Side-chain replacements in a minibinder against a DUF4258 domain-containing protein

The target is a DUF4258 domain-containing protein.

Target sequence: MTDRRIIFRVHTIQRMFERRISAENVRQVLQSGEMIEDYSDDMPHPGGLILGRRGNRPLHVVMAENTKDDELVVITVYEPDPAQWKSGFRDRKE

Starting binder sequence: NNGITPEERVKFLRETIIEQEADPKFLIQLDAAYAAYKNGEISEDEFVARFNKVFSDLEAWLAQ

This is the structural model for those sequences.
């Protein structure tokens, strides 16, 4: 398991507050979640979309790795919309 | 706002301060504001104002 420092980007903490998503929720998703999309080709750093859960509710965390400083940067956090995601929240609806 | 209790506010921001390993002053300020509220020394509105200042200062600290 990684104990890397988690850095929240500008405005991410405000959005977490509005959505009732705690820093502990995010750490748990990053430690135990599943990377379901890889965005490394679209970003200056390795990163992707991680699926995890808060209790019985799904969470998606978009993150990047700052390997220079050994940090995980949280770009955004949200509960996936079932109108846009198939059951299980791993695969997008088309 | 929207029905978030002082207790919920404190829980959120304390966890964030700890996870981000932010300057201890933020936790000291937050806990002092909450204690003043719990002791009846300030109103809930004044607590929310102090909470918002700590929150904003934390965001600025994190942006450095």
């Amino acid at each position: 398991m990684t104990d890397r420092r988690i850095i929240f980007r500008v405005h991410t903490i405000q959005r977490m507050f509005e959505r009732r998503i705690s820093a502990e929720n995010v750490r748990q998703v990053l430690q135990s979640g599943e990377m379901i999309e890889d965005y490394s080709d679209d970003m200056p750093h390795p990163g992707g979309l991680i699926l995890g859960r808060r209790g019985n509710r799904p969470l998606h965390v978009v993150m990047a790795e700052n390997t220079k400083d050994d940090e995980l940067v949280v770009i955004t956090v949200y509960e996936p919309d079932p109108a846009q995601w198939k059951s299980g929240f791993r695969d997008r609806k088309e | 706002n929207n029905g978030i209790t002082p207790e919920e506010r404190v829980k959120f921001l304390r966890e964030t301060i700890i996870e981000q390993e932010a300057d201890p002053k933020f936790l000291i300020q937050l806990d002092a504001a909450y204690a003043a509220y719990k002791n009846g020394e300030i109103s809930e509105d004044e607590f929310v104002a102090r909470f918002n200042k700590v929150f904003s200062d934390l965001e600025a600290w994190l942006a450095q």

All structures and outcomes here come from computer predictions, and none has been measured.

1. Binder E19, in helix 1, lies against target I6, F8 and A23 and forms a salt bridge with target R27. Is E19K tolerated without loss of predicted affinity? No, predicted affinity falls far below that of the starting design, which remains the baseline. The mutant cannot be placed reliably on the target. A likely reason is that lysine brings a positive charge close to R27, turning attraction into repulsion.

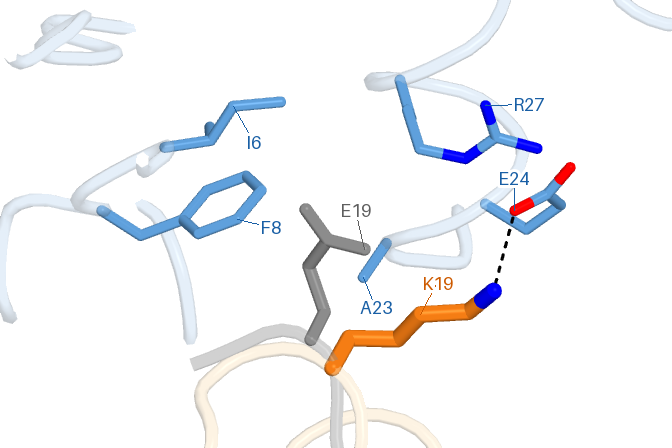
E19K beside target I6, F8, A23, E24 and R27, with the old side chain in gray, the new one in orange and target residues in blue. These views use one predicted model apiece and draw its polar contacts as dashes; the text goes by what most predictions agree on, which may be fewer bonds.

2. Binder Q20, in helix 1, hydrogen-bonds to the backbone of target I6 and F8, rests against F8, and uses its own backbone to bond with target R5. Is the binder with Q20D predicted to be weaker or stronger? Weaker, and its position on the target is uncertain. Aspartate is shorter than glutamine and has no amide to donate a hydrogen bond, so it probably cannot pair with this target strand in the same way.

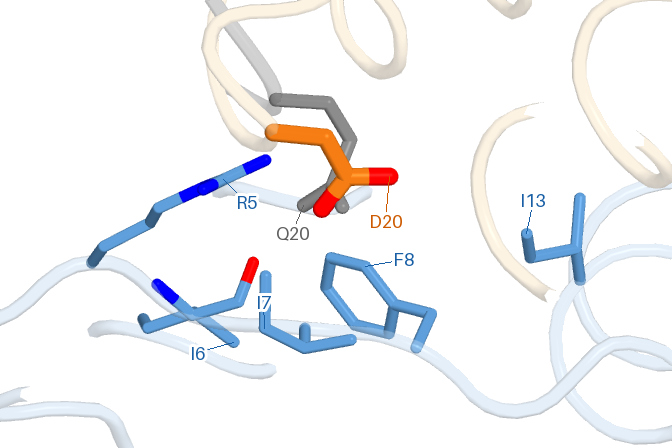
Q20D with target R5, I6, I7, F8 and I13.

3. Would you expect Q20R, which replaces the same strand-bonding glutamine, to destabilise the binder–target complex? Yes, the complex is predicted to be much less stable, and no dependable binding arrangement emerges. Arginine can donate hydrogen bonds, but it may be too long for this site, and its positive charge may be unwelcome near target R5.

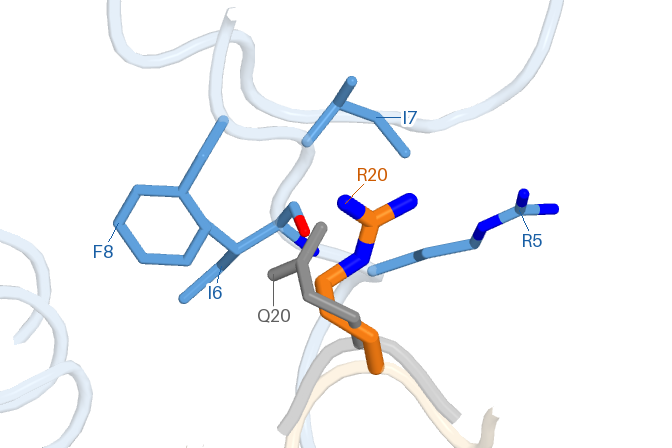
Q20R with target R5, I6, I7 and F8.

4. Binder R9, in helix 1, leans on target F17. Is R9I tolerated without loss of predicted affinity? No, the computed loss is large, and the mutant's contacts cannot be assigned with confidence. Although isoleucine is hydrophobic, its short, branched side chain may fail to reach a ring that arginine's long chain can cover.

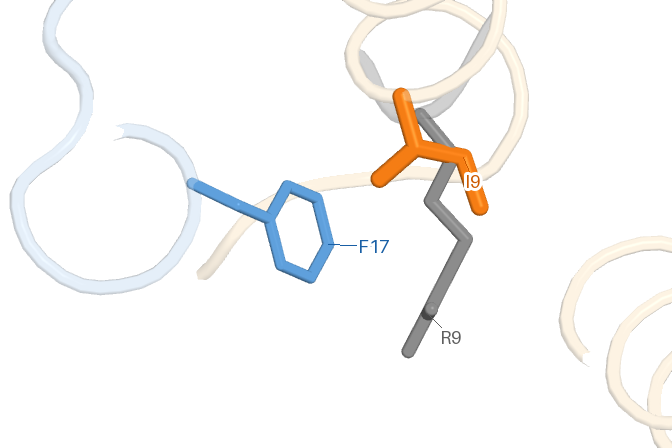
R9I near target F17, with the mutant laid onto the earlier design's pose.

5. Binder T16, in helix 1, touches target I13. Should the model bind more weakly or more strongly with T16M? Much more strongly, by prediction, and this mutant becomes the baseline. The methionine keeps the contact with I13 and also reaches target F8 and target M16, probably filling a hydrophobic space that threonine leaves open. Elsewhere, binder E19 gains a hydrogen bond to the backbone of target I6 and binder E21 settles against target R5, while binder Q20 loses its packing against F8.

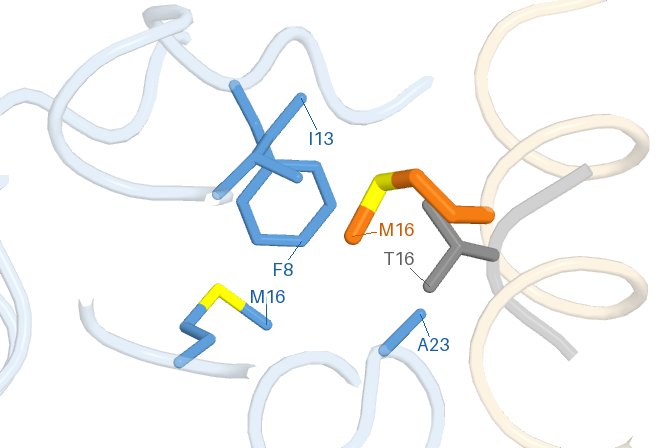
Binder T16M among target F8, I13, M16 and A23.

6. Binder F12, in helix 1, sits against I13, M16 and F17 of a target helix. Would you expect F12I to destabilise the complex? Yes, severe destabilisation is predicted, with no well-defined docking. Both side chains are hydrophobic, which suggests that this patch needs the size and flat face of the aromatic ring.

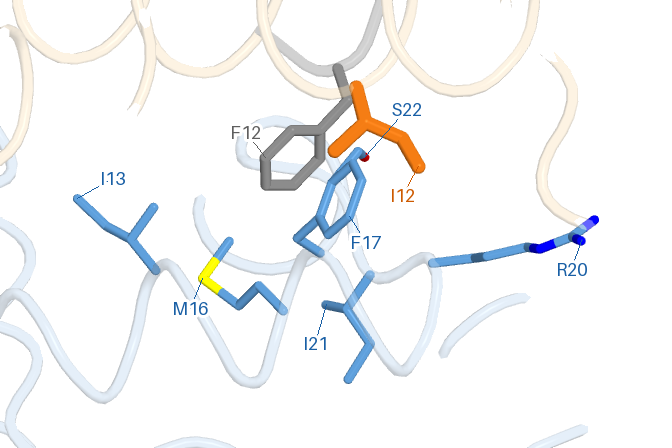
F12I with target I13, M16, F17, R20, I21 and S22.

7. Binder F51 meets target F17 from helix 3. Can the binder take F51I and keep its predicted affinity? No, predicted affinity drops sharply, and the model gives no trustworthy placement. Isoleucine may lose the contact between the aromatic rings, or it may disturb the packing that holds the binder's helices in position.

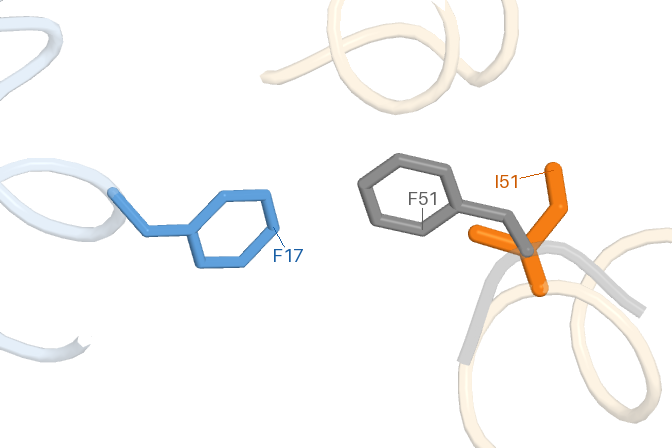
F51I beside target F17.

8. In the present baseline, binder Q20 still hydrogen-bonds to target R5, I6 and F8. Is predicted binding weaker or stronger with Q20S? Far weaker, leaving the bound arrangement unresolved. Serine is polar, but its small hydroxyl probably cannot span the distance to the target backbone or stand in for an amide that both donates and accepts hydrogen bonds.

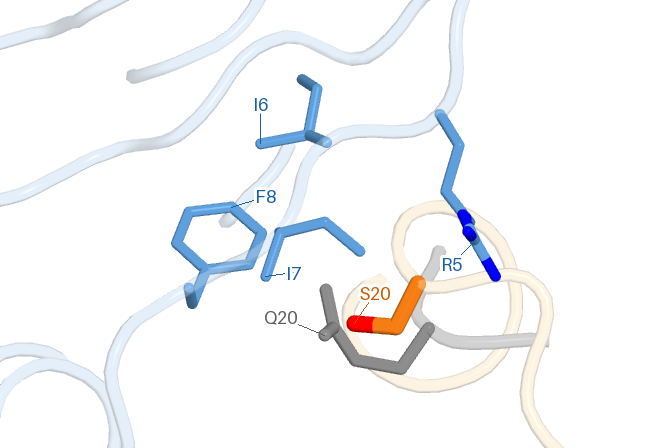
Q20S with target R5, I6, I7 and F8.

9. Binder N2, in the N-terminal loop, only grazes target R20. Would you expect N2D to destabilise the complex? No, predicted stability stays about the same, and the baseline keeps N2. Aspartate makes equally slight contact with R20, while binder E21 no longer rests on target R5. The new negative charge is probably too loosely positioned to gain much from the arginine.

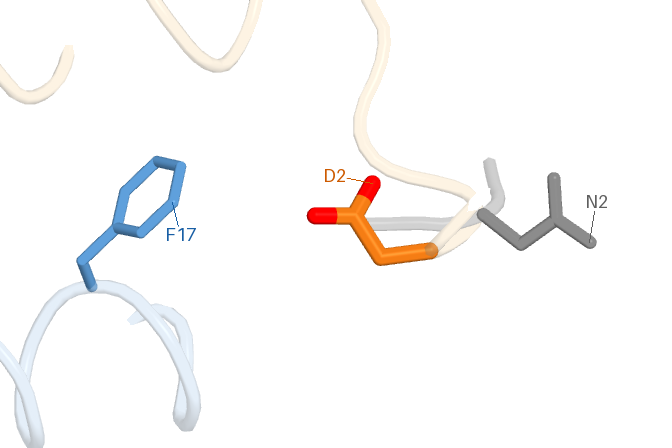
N2D shown with target F17.

10. Binder I4, in the same loop, lies against target F17 and R20. Is I4M tolerated without loss of predicted affinity? Yes, predicted affinity even improves, and I4M joins T16M in the baseline. Methionine touches the same target residues, so the contacts alone do not explain the gain. Its flexible, unbranched chain may fit them more closely.

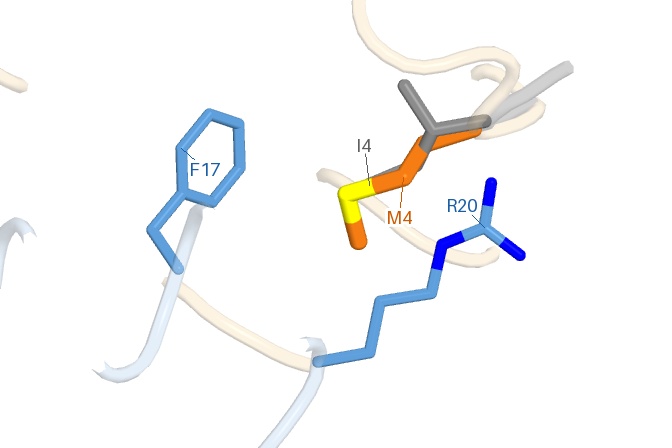
I4M beside target F17 and R20.

11. Binder M16 is in contact with target F8, I13 and M16. Is the binder predicted to be weaker or stronger with M16T, which restores the starting residue? Weaker, so methionine stays. Threonine reaches only I13, supporting the idea that a longer hydrophobic side chain helps by spanning the gap between the target's strand and helix.

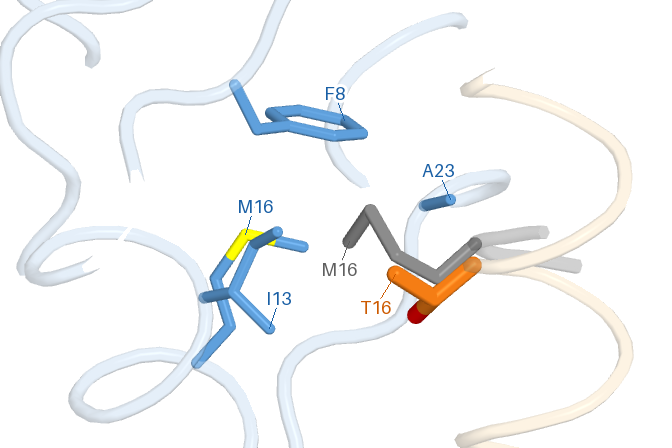
Binder M16T among target F8, I13, M16 and A23.

12. Binder E59, in helix 3, lies against target V10 and Q14 and hydrogen-bonds to Q14. Would you expect E59H to destabilise the complex? Yes, the modelled complex is much less stable. Histidine still touches both residues but lacks the hydrogen bond, and binder F12 loses contact with target S22. The rigid, polar ring probably offers no better packing to make up for the lost bond.

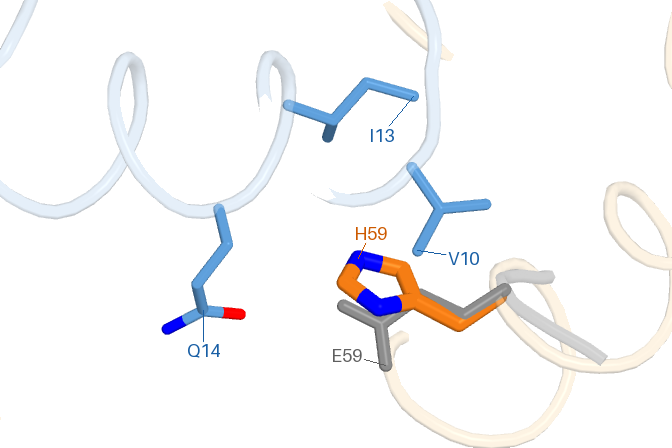
E59H with target V10, I13 and Q14.

13. Does predicted affinity survive E59L, another replacement of the glutamate that meets target V10 and Q14? Yes, it even rises, and E59L enters the baseline. Leucine also gives up the hydrogen bond, but it touches target I13 as well as V10 and Q14. A better match to this largely hydrophobic helix face seems to outweigh the polar interaction.

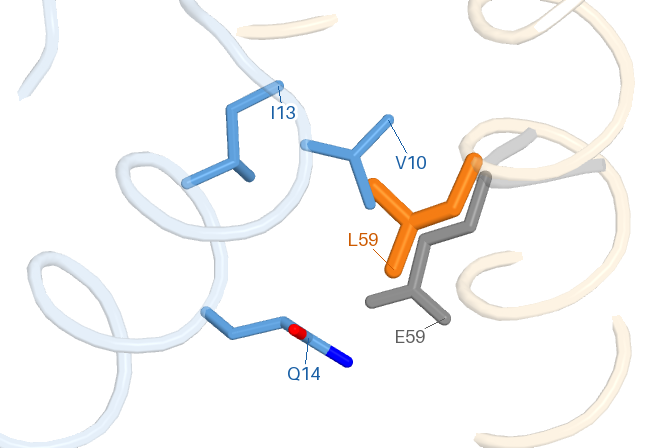
E59L with target V10, I13 and Q14.

14. Binder L59 now covers target V10, I13 and Q14. Is computed binding weaker or stronger with L59Y? Far weaker. Tyrosine retains only V10, and while binder L62 gains a contact with that valine, binder E19 loses its contact with target A23. The bulky ring probably cannot sit where leucine does and may shift the binder.

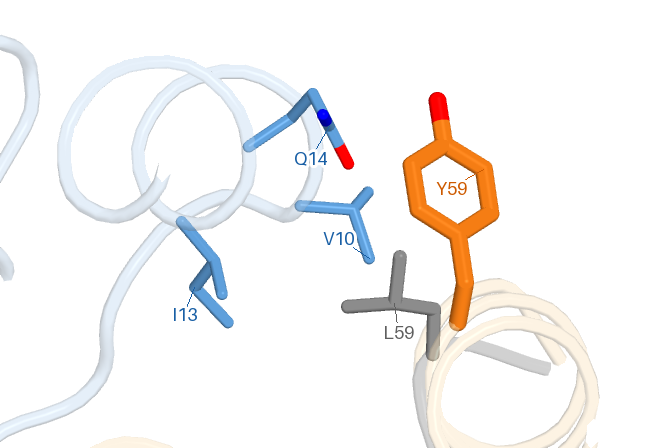
L59Y with target V10, I13 and Q14.

15. Would you expect N2W, at the binder loop position that just brushes target R20, to destabilise the complex? No, stability is predicted to be about the same, and the baseline is unchanged. Tryptophan makes no lasting contact with the target, so its large hydrophobic surface probably goes unused.

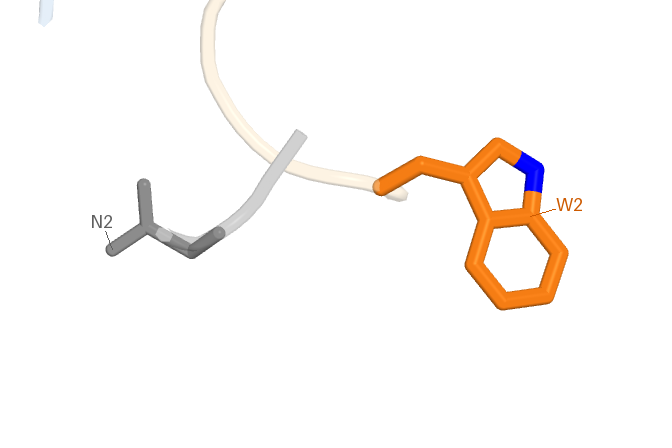
N2W with the old binder laid onto the new pose and no target residue near enough to draw.

16. Binder E19 currently touches target I6 and A23 and holds its salt bridge to target R27. Is E19M tolerated without loss of predicted affinity? Yes, predicted affinity improves, and the replacement is carried into the baseline. Methionine lies against target I6, F8, A23 and R27. Its hydrophobic packing appears to be worth more than the salt bridge, suggesting that E19K suffers from its positive charge more than from the loss of glutamate.

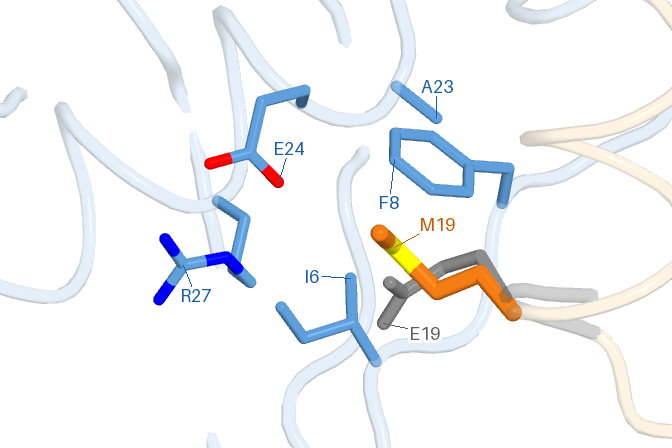
E19M beside target I6, F8, A23, E24 and R27.

17. Binder M16 bridges target F8, I13 and M16. Is the binder with M16G expected to be weaker or stronger? Much weaker in the prediction, with no reliable position on the target. Glycine removes the side chain altogether, which probably leaves a cavity and may also loosen helix 1.

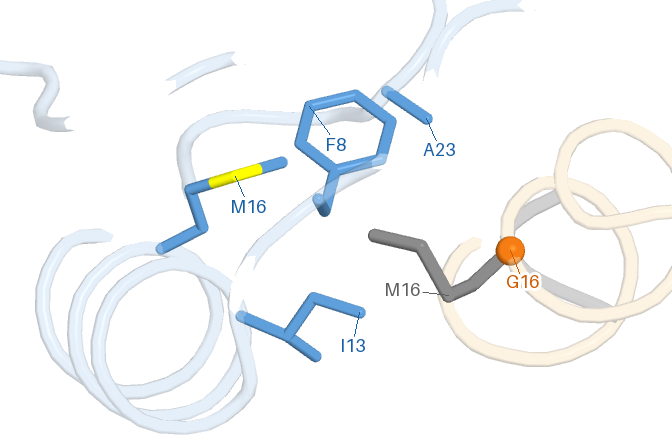
Binder M16G among target F8, I13, M16 and A23.

18. Binder S56, in helix 3, has no consistent contact with the target. Would you expect S56K to destabilise the complex? No, computed stability is essentially unchanged, and the baseline keeps serine. Lysine finds no steady partner on the target either, which probably explains why its length and charge matter so little.

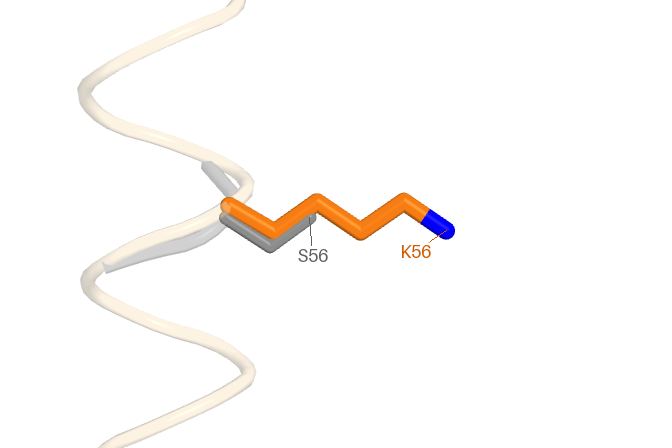
S56K, with no target residue close enough to be shown.

The best design overall is mutant 16, which carries I4M, T16M, E19M and E59L. Its interface is modelled with confidence, and it is predicted to bind far better than the starting design.

Final binder sequence: NNGMTPEERVKFLREMIIMQEADPKFLIQLDAAYAAYKNGEISEDEFVARFNKVFSDLLAWLAQ

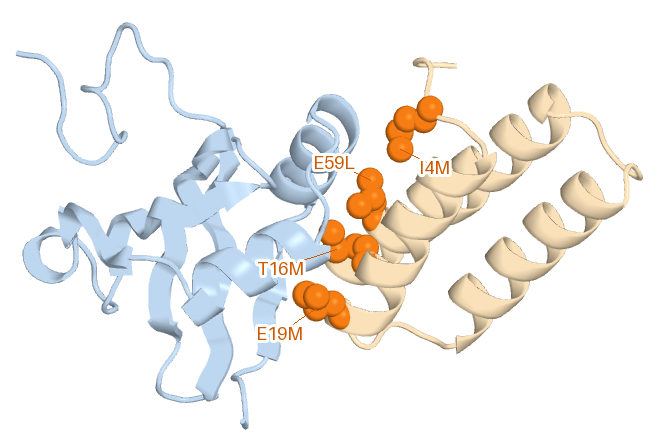
The whole final complex, with the target in pale blue, the binder in pale orange and the side chains that differ from the start as orange spheres.

The predictions favor a binder that covers the target's hydrophobic surface with side chains of suitable reach and shape. Methionine is the preferred residue among those tried at binder position 16, against target F8, I13 and M16, at position 19, against target I6, F8, A23 and R27, and at position 4, against target F17 and R20. Leucine at binder position 59 suits target V10, I13 and Q14. Around target F17, the predictions favor keeping the binder's aromatic F12 and F51 and its long R9. Binder F55 also meets target I13 and F17, though no mutant tests it.

The clearest polar preference is for glutamine at binder position 20, whose amide bonds to the backbone of target I6 and F8. The final model also has a salt bridge from binder E21 to target R5, a hydrogen bond from binder E15 to the backbone of target E24, and backbone hydrogen bonds from binder N2 and G3 to target R20, but their individual worth is untested. The side chains tried at binder positions 2 and 56 make little difference.

On the binder, the predictions argue against a positive charge at 19, small residues at 16, isoleucine at 9, 12 or 51, histidine or tyrosine at 59, and aspartate, arginine or serine in place of Q20.